# Replacements in a minibinder against a bacterial Activator of Hsp90 ATPase 1 family protein

Target sequence: MNPNYSTSFTVDQSPEEVFAAINNARGWWSEDLEGRTDVLGEFKHHYQDIHRCTIQVAELIPGEKVRWHVTDNYFNFVTDKSEWKDTDIVFEIAKNGDQTEVRFTHVGLVPSYECYNVCSDSWGTYINGSLRSLITEGKGQPNQSERIANKHGLENA

Starting binder, 76 residues: QNLLSEAAYYMFLFKMFMEMYAEWRKAKKAANGDDDDEEEDRKAFKKLYKAPKALKKRKNVSEETAKETFKKALAQ

In silico complex, binder last:
Amino acid sequence: MNPNYSTSFTVDQSPEEVFAAINNARGWWSEDLEGRTDVLGEFKHHYQDIHRCTIQVAELIPGEKVRWHVTDNYFNFVTDKSEWKDTDIVFEIAKNGDQTEVRFTHVGLVPSYECYNVCSDSWGTYINGSLRSLITEGKGQPNQSERIANKHGLENA
Amino acid sequence: QNLLSEAAYYMFLFKMFMEMYAEWRKAKKAANGDDDDEEEDRKAFKKLYKAPKALKKRKNVSEETAKETFKKALAQ
Repeated sequence: MNPNYSTSFTVDQSPEEVFAAINNARGWWSEDLEGRTDVLGEFKHHYQDIHRCTIQVAELIPGEKVRWHVTDNYFNFVTDKSEWKDTDIVFEIAKNGDQTEVRFTHVGLVPSYECYNVCSDSWGTYINGSLRSLITEGKGQPNQSERIANKHGLENA
Repeated sequence: QNLLSEAAYYMFLFKMFMEMYAEWRKAKKAANGDDDDEEEDRKAFKKLYKAPKALKKRKNVSEETAKETFKKALAQ
């Protein structure tokens, strides 16, 4: 089987609160983003010299769906540096009784990809951990900007 | 809950792994002065990544123990 990476969780917050949290990508994924993440358009993600990507926010349906289309990608640790290019990152939101279900799917991220194990583990930490905490507690655990993440800020090497 | 605890623990391990890999690359670049040898980088990444997979099974490993495990993986 070669299924797309997918994971889901439920929360007590409303679909509207979930939708707003997802679009606040600086609150759960990375503080080092360039561009708006809450409107149709383009933003860029950077993580040191290891990962860079350009993402088109391609679909926003309030309280129901967010879809990102990856238009460019670079991974330092794989042979095909652009494995994410032309994949879709999809958040689906559905009310289920008193709870709201969040389903995350990275369409095109499949087990045969060189990055799959690392990327699926990474998404697991950000979606099930950081995003869920942003929704339920008002605070996630995004990657800090490079300036803030530097040890002591003064470099002791 | 166990799920939240497991997710937080794994996020801790994963972020430490990525930081240690980034520091290894920075030190290598300072020592060698070029960006050759992509194969060496991929091999080091795979070797380091074994550590968070192993530590995930042990649950609630301290930050100090995790750092020591990553340092040992790099010293090989």

The target's site combines a helical surface (N117, V118, D121, S122, T125, Y126), strand residues Y47 and I50, and loops carrying D49, N76, F77, K81 and Q141 to N143. Two binder helices lie against it. All structures and outcomes here are computed, not measured. Each step edits the binder and is compared with the baseline, the best design so far.

## Step 1: F to D at position 14

In helix 1, binder F14 rests against target V118 and S122. Predicted affinity is lower with aspartate, and the variant cannot be placed reliably. A small, charged group probably suits this partly nonpolar surface poorly. F14 stays.

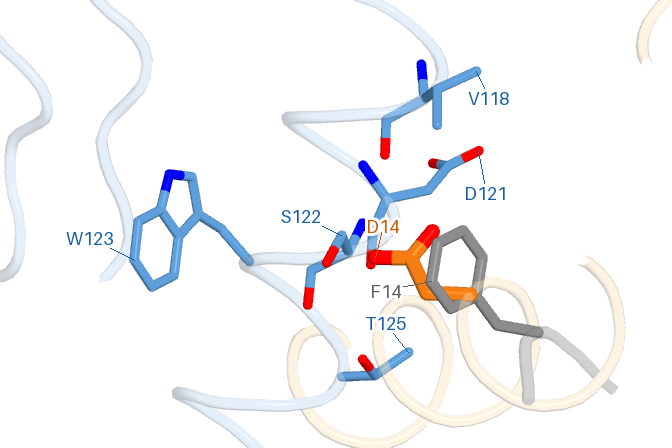
F to D at position 14, overlaid on the earlier pose near target V118, D121, S122 and T125, with the old side chain gray, the new orange and the target blue. Each close-up shows one of several predicted models, with close polar atoms joined by dashes; the text follows the consensus of the predictions, so the two can differ.

## Step 2: E to L at position 38 and Y to R at position 49

In helix 2, binder E38 forms a salt bridge with target K81. Binder Y49 touches target V118 and hydrogen-bonds to D121 and the N117 backbone. The pair lowers predicted affinity and is dropped. No dependable pose emerges; losing the charge pair, the ring or both could be responsible.

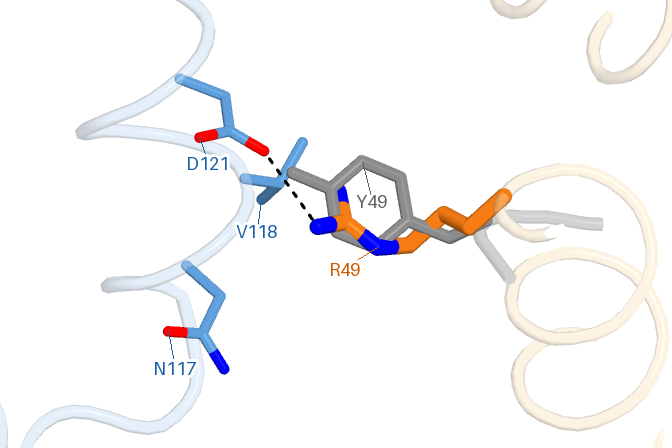
Y to R at position 49, with target N117, V118 and D121.

## Step 3: E to D at position 38

This replacement shortens the acid paired with target K81 by one carbon. Predicted affinity is higher, and D38 enters the baseline. The salt bridge persists, perhaps at less cost because a shorter side chain has less freedom to lose.

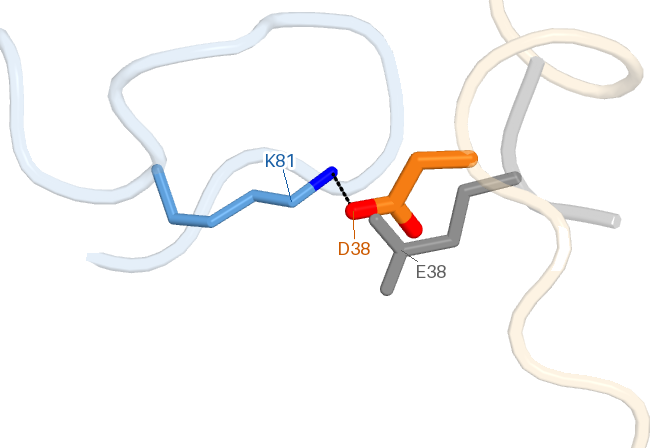
E to D at position 38, beside target K81.

## Step 4: K to H at position 15

Binder K15, in helix 1, lies against target Y126 and hydrogen-bonds to the Q141 backbone. Predicted affinity is essentially unchanged, so K15 remains. Histidine only grazes target Y126 and Q141 to N143, and binder M11 loses target S130. The contacts do not explain why these losses are tolerated.

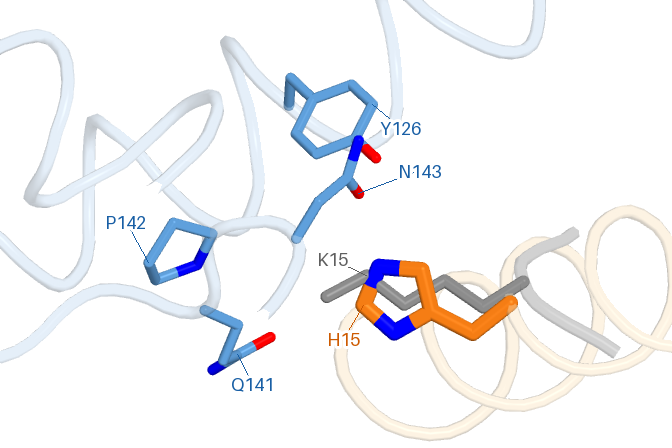
K to H at position 15, with target Y126, Q141, P142 and N143.

## Step 5: Y to F at position 49

Binder Y49, which touches target N117 and V118 and hydrogen-bonds to D121 and the N117 backbone, loses its hydroxyl. Predicted affinity is much lower, and the baseline stands. The variant's pose is uncertain, but since only the hydroxyl differs, its hydrogen bonding likely matters.

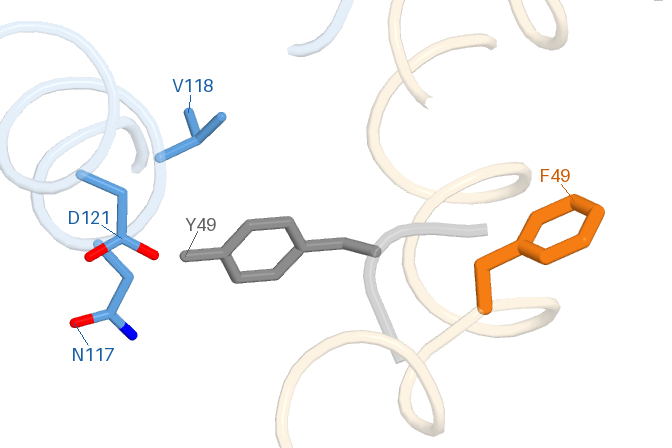
Y to F at position 49, overlaid on the earlier pose near target N117, V118 and D121.

## Step 6: A to E at position 8 and Y to H at position 49

Binder A8, in helix 1, has no consistent partner, while Y49 engages target N117, V118 and D121. Predicted affinity is much higher, and both replacements carry forward.

H49 still touches target N117 and V118 and hydrogen-bonds to D121, without the backbone bond; E8 merely brushes target Q141. Binder F14 gains contact with target Y126 as K15 loses it, and binder M11 leaves target S130. A compact polar ring plausibly suits position 49, but neither replacement can be credited alone.

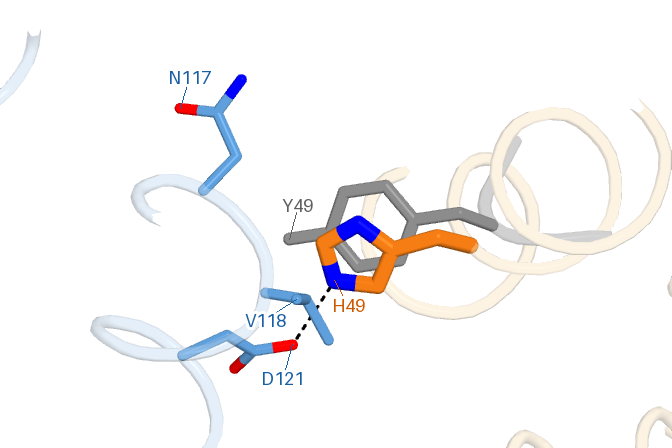
Y to H at position 49, with target N117, V118 and D121.

## Step 7: K to H at position 15

Binder K15 now hydrogen-bonds to the backbone of target Q141 and P142. This time histidine gives much lower predicted affinity and is set aside.

H15 bonds to target Y47 and N143 instead, and the binder shifts. It gains contacts with target T125, I50 and D121, but binder F14 loses target S122 and Y126, and binder F17 loses target V118. The contrast with step 4 suggests that the value of lysine's reach depends on the rest of the binder.

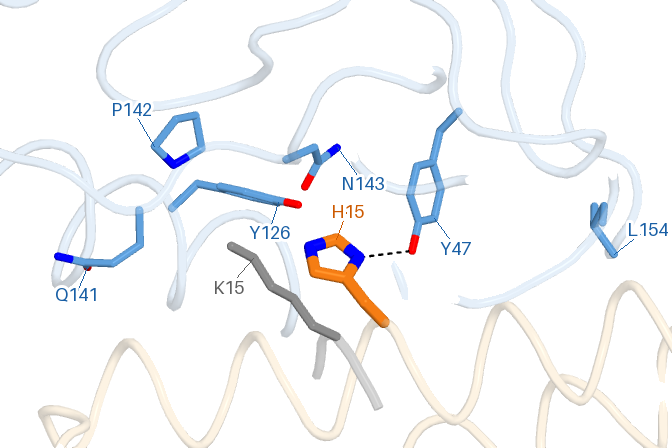
K to H at position 15, with target Y47, Y126, Q141, P142 and N143.

## Step 8: M to H at position 18

Binder M18, in helix 1, nestles against target Y47 and I50. Predicted affinity is far lower with histidine, so M18 stays. No clear pose results. These strand residues probably favor a flexible, nonpolar partner over a polar ring.

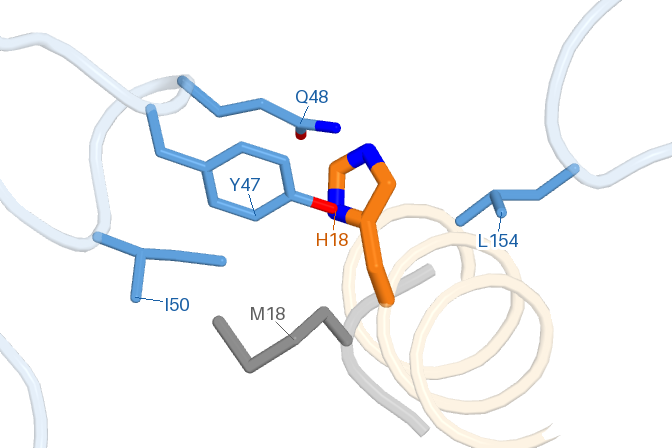
M to H at position 18, overlaid on the earlier pose near target Y47, Q48 and I50.

## Step 9: F to W at position 14

Binder F14 currently contacts target S122 and Y126. Tryptophan lowers predicted affinity and is not kept. It also reaches target V118 and T125, but binder F17 loses V118, possibly through crowding. Together with step 1, this suggests a nonpolar ring of moderate size fits here.

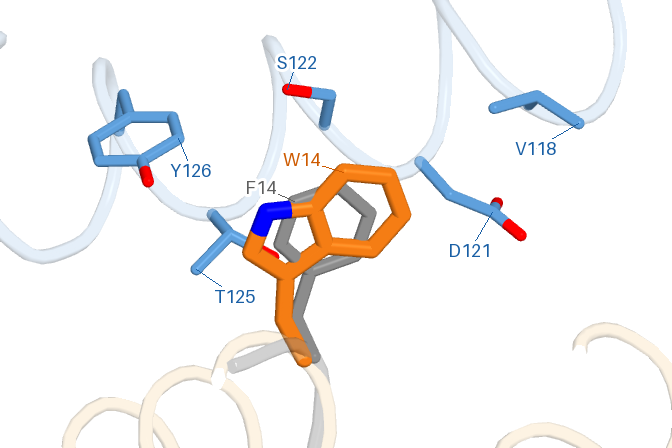
F to W at position 14, with target V118, S122, T125 and Y126.

## Step 10: F to W at position 14 and K to H at position 15

Binder F14 meets target S122 and Y126, while K15 holds the target backbone at Q141 and P142. Predicted affinity is much lower, and the baseline is retained. The pose is unresolved, but each replacement is unfavorable alone on this baseline, and neither appears to rescue the other.

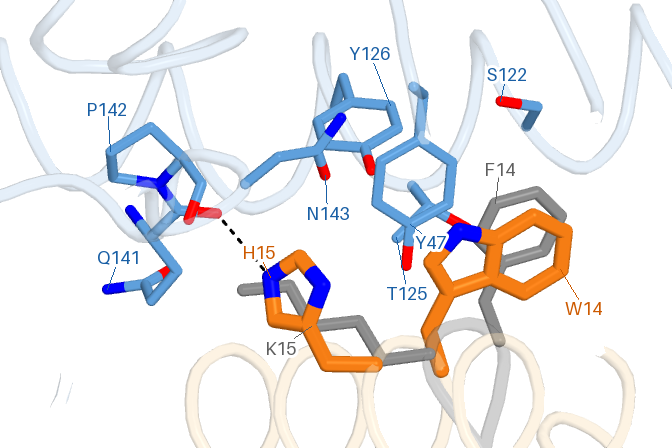
F to W at position 14 and K to H at position 15, with target Y47, S122, Y126 and Q141 to N143.

## Step 11: D to S at position 41

In helix 2, binder D41 hydrogen-bonds to target N76. With serine, predicted affinity is far lower, so D41 remains. S41 finds no lasting partner, probably because it is too short to reach the target's amide.

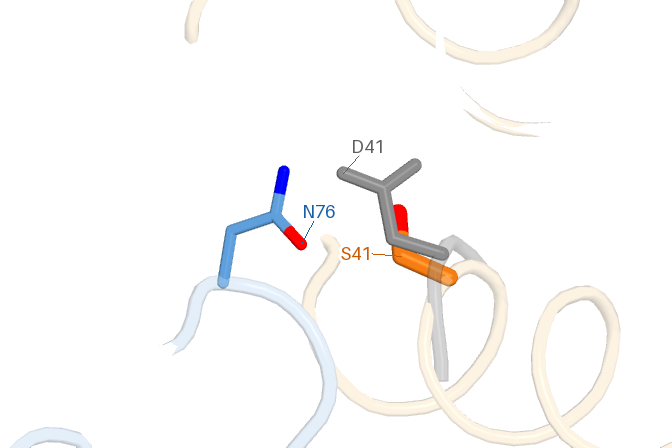
D to S at position 41, beside target N76.

## Step 12: K to H at position 53

Binder K53, in helix 2, makes no stable target contact. Predicted affinity is lower after the replacement, and lysine stays. H53 hydrogen-bonds to target D121, while binder F14 trades target Y126 for V118. That rearrangement, or reduced positive charge near the acid, may outweigh the new bond.

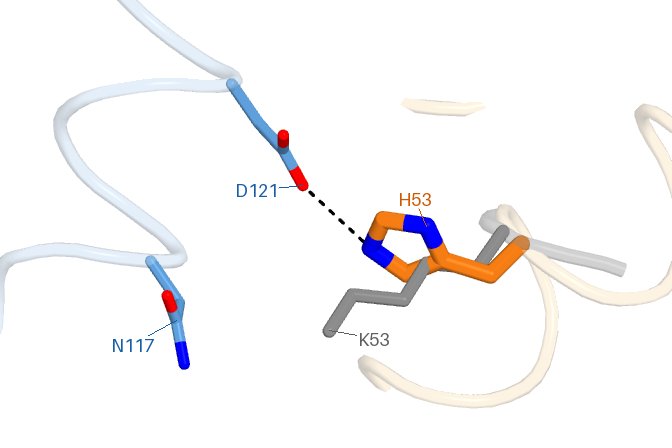
K to H at position 53, with target N117 and D121.

## Step 13: P to F at position 52

Binder P52 also sits in helix 2 without a regular partner. Predicted affinity is higher, and F52 joins the baseline. Its ring lies against target D121, which gains a salt bridge from binder K53. The added contact may help, as may removing a proline, which tends to disrupt helices.

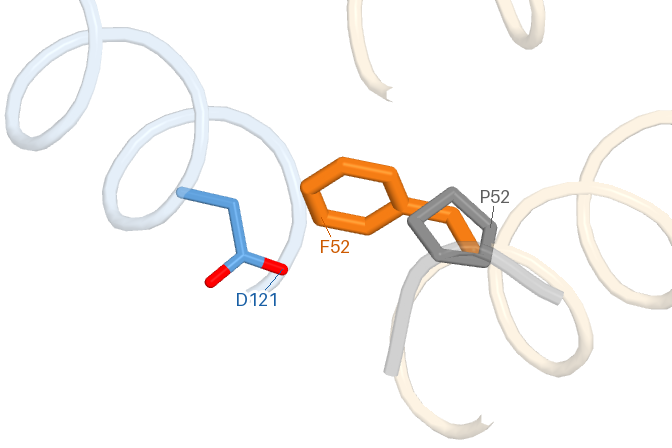
P to F at position 52, beside target D121.

## Step 14: F to L at position 17 and E to Y at position 19

In helix 1, binder F17 leans on target V118, and E19 skims target Y47. The pair has lower predicted affinity and is discarded. L17 makes no persistent contact, and Y19 still only skims Y47. Lost packing is a plausible cause, though the replacements are not tested separately.

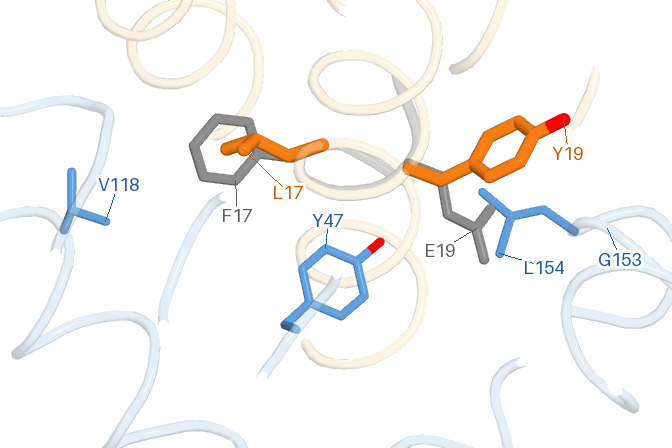
F to L at position 17 and E to Y at position 19, with target Y47 and V118.

## Step 15: M to S at position 11 and D to N at position 41

Binder M11, in helix 1, spans target T125, Y126 and Q141; binder D41 bonds to target N76. Predicted affinity is much lower, and neither replacement is kept.

S11 retains only Q141, and N41 hardly reaches N76. Binder K56 also loses a salt bridge with target D121. New contacts with target G129, Q141 and Y47 apparently fail to compensate, and either replacement could drive the decline.

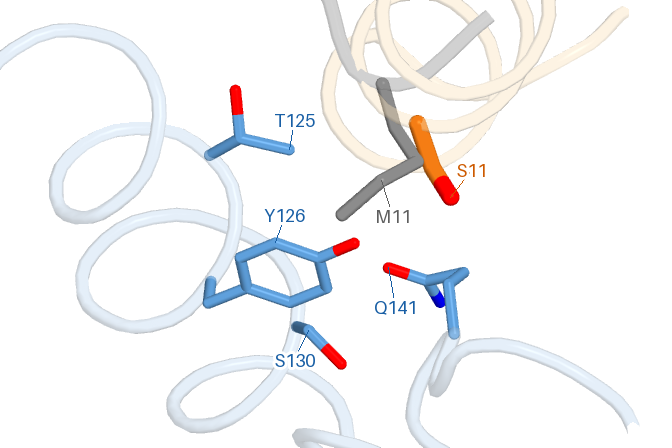
M to S at position 11, with target T125, Y126, S130 and Q141.

## Step 16: F to Y at position 45

Binder F45, in helix 2, sits against target F77 and V118. Adding a hydroxyl makes predicted affinity much lower, so F45 stays. Tyrosine has the same partners, so the contacts leave this unexplained; burying a polar group among nonpolar residues is one possibility.

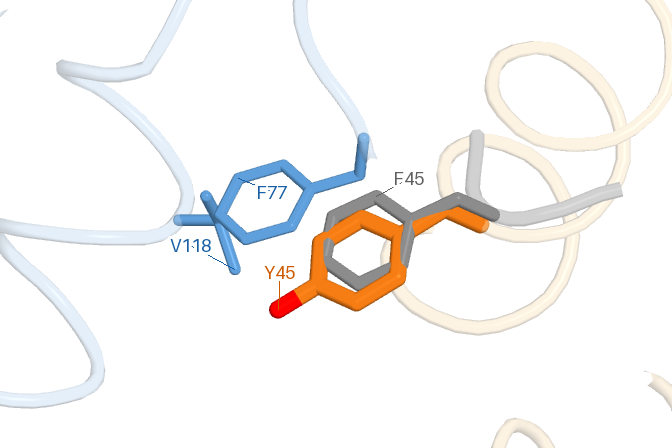
F to Y at position 45, with target F77 and V118.

## The resulting design

The best design carries A to E at position 8, E to D at position 38, Y to H at position 49 and P to F at position 52. Its predicted affinity is much higher than the starting binder's, and its interface is modelled with confidence.

Final sequence: QNLLSEAEYYMFLFKMFMEMYAEWRKAKKAANGDDDDDEEDRKAFKKLHKAFKALKKRKNVSEETAKETFKKALAQ

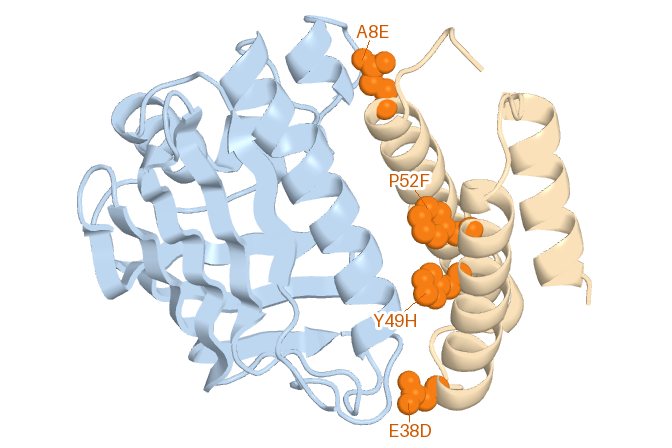
The whole complex, with the target pale blue, the binder pale orange and side chains that differ from the start as orange spheres.

## What this target wants

The predictions favor a nonpolar center: methionine at binder position 11 against target T125 and Y126, methionine at 18 against target Y47, and phenylalanine at 14, 17 and 45 over target F77, V118, S122 and Y126. The evidence for positions 11 and 17 comes from paired replacements.

Around that center, they favor polar groups of suitable reach: binder K15 to the target backbone at Q141 and P142, D38 to target K81, and D41 to target N76. Near target D121, they favor a hydrogen-bonding ring at binder position 49, phenylalanine at 52 and lysine at 53. Binder Y21, R25, K29, R42 and K56 also make contacts but are untested.

They argue against aspartate or tryptophan at 14, histidine at 18 or 53 (and at 15 once E8 and H49 are present), and serine at 41. They also favor matching each ring to its surroundings: avoid a purely nonpolar ring at 49 and a hydroxyl at 45.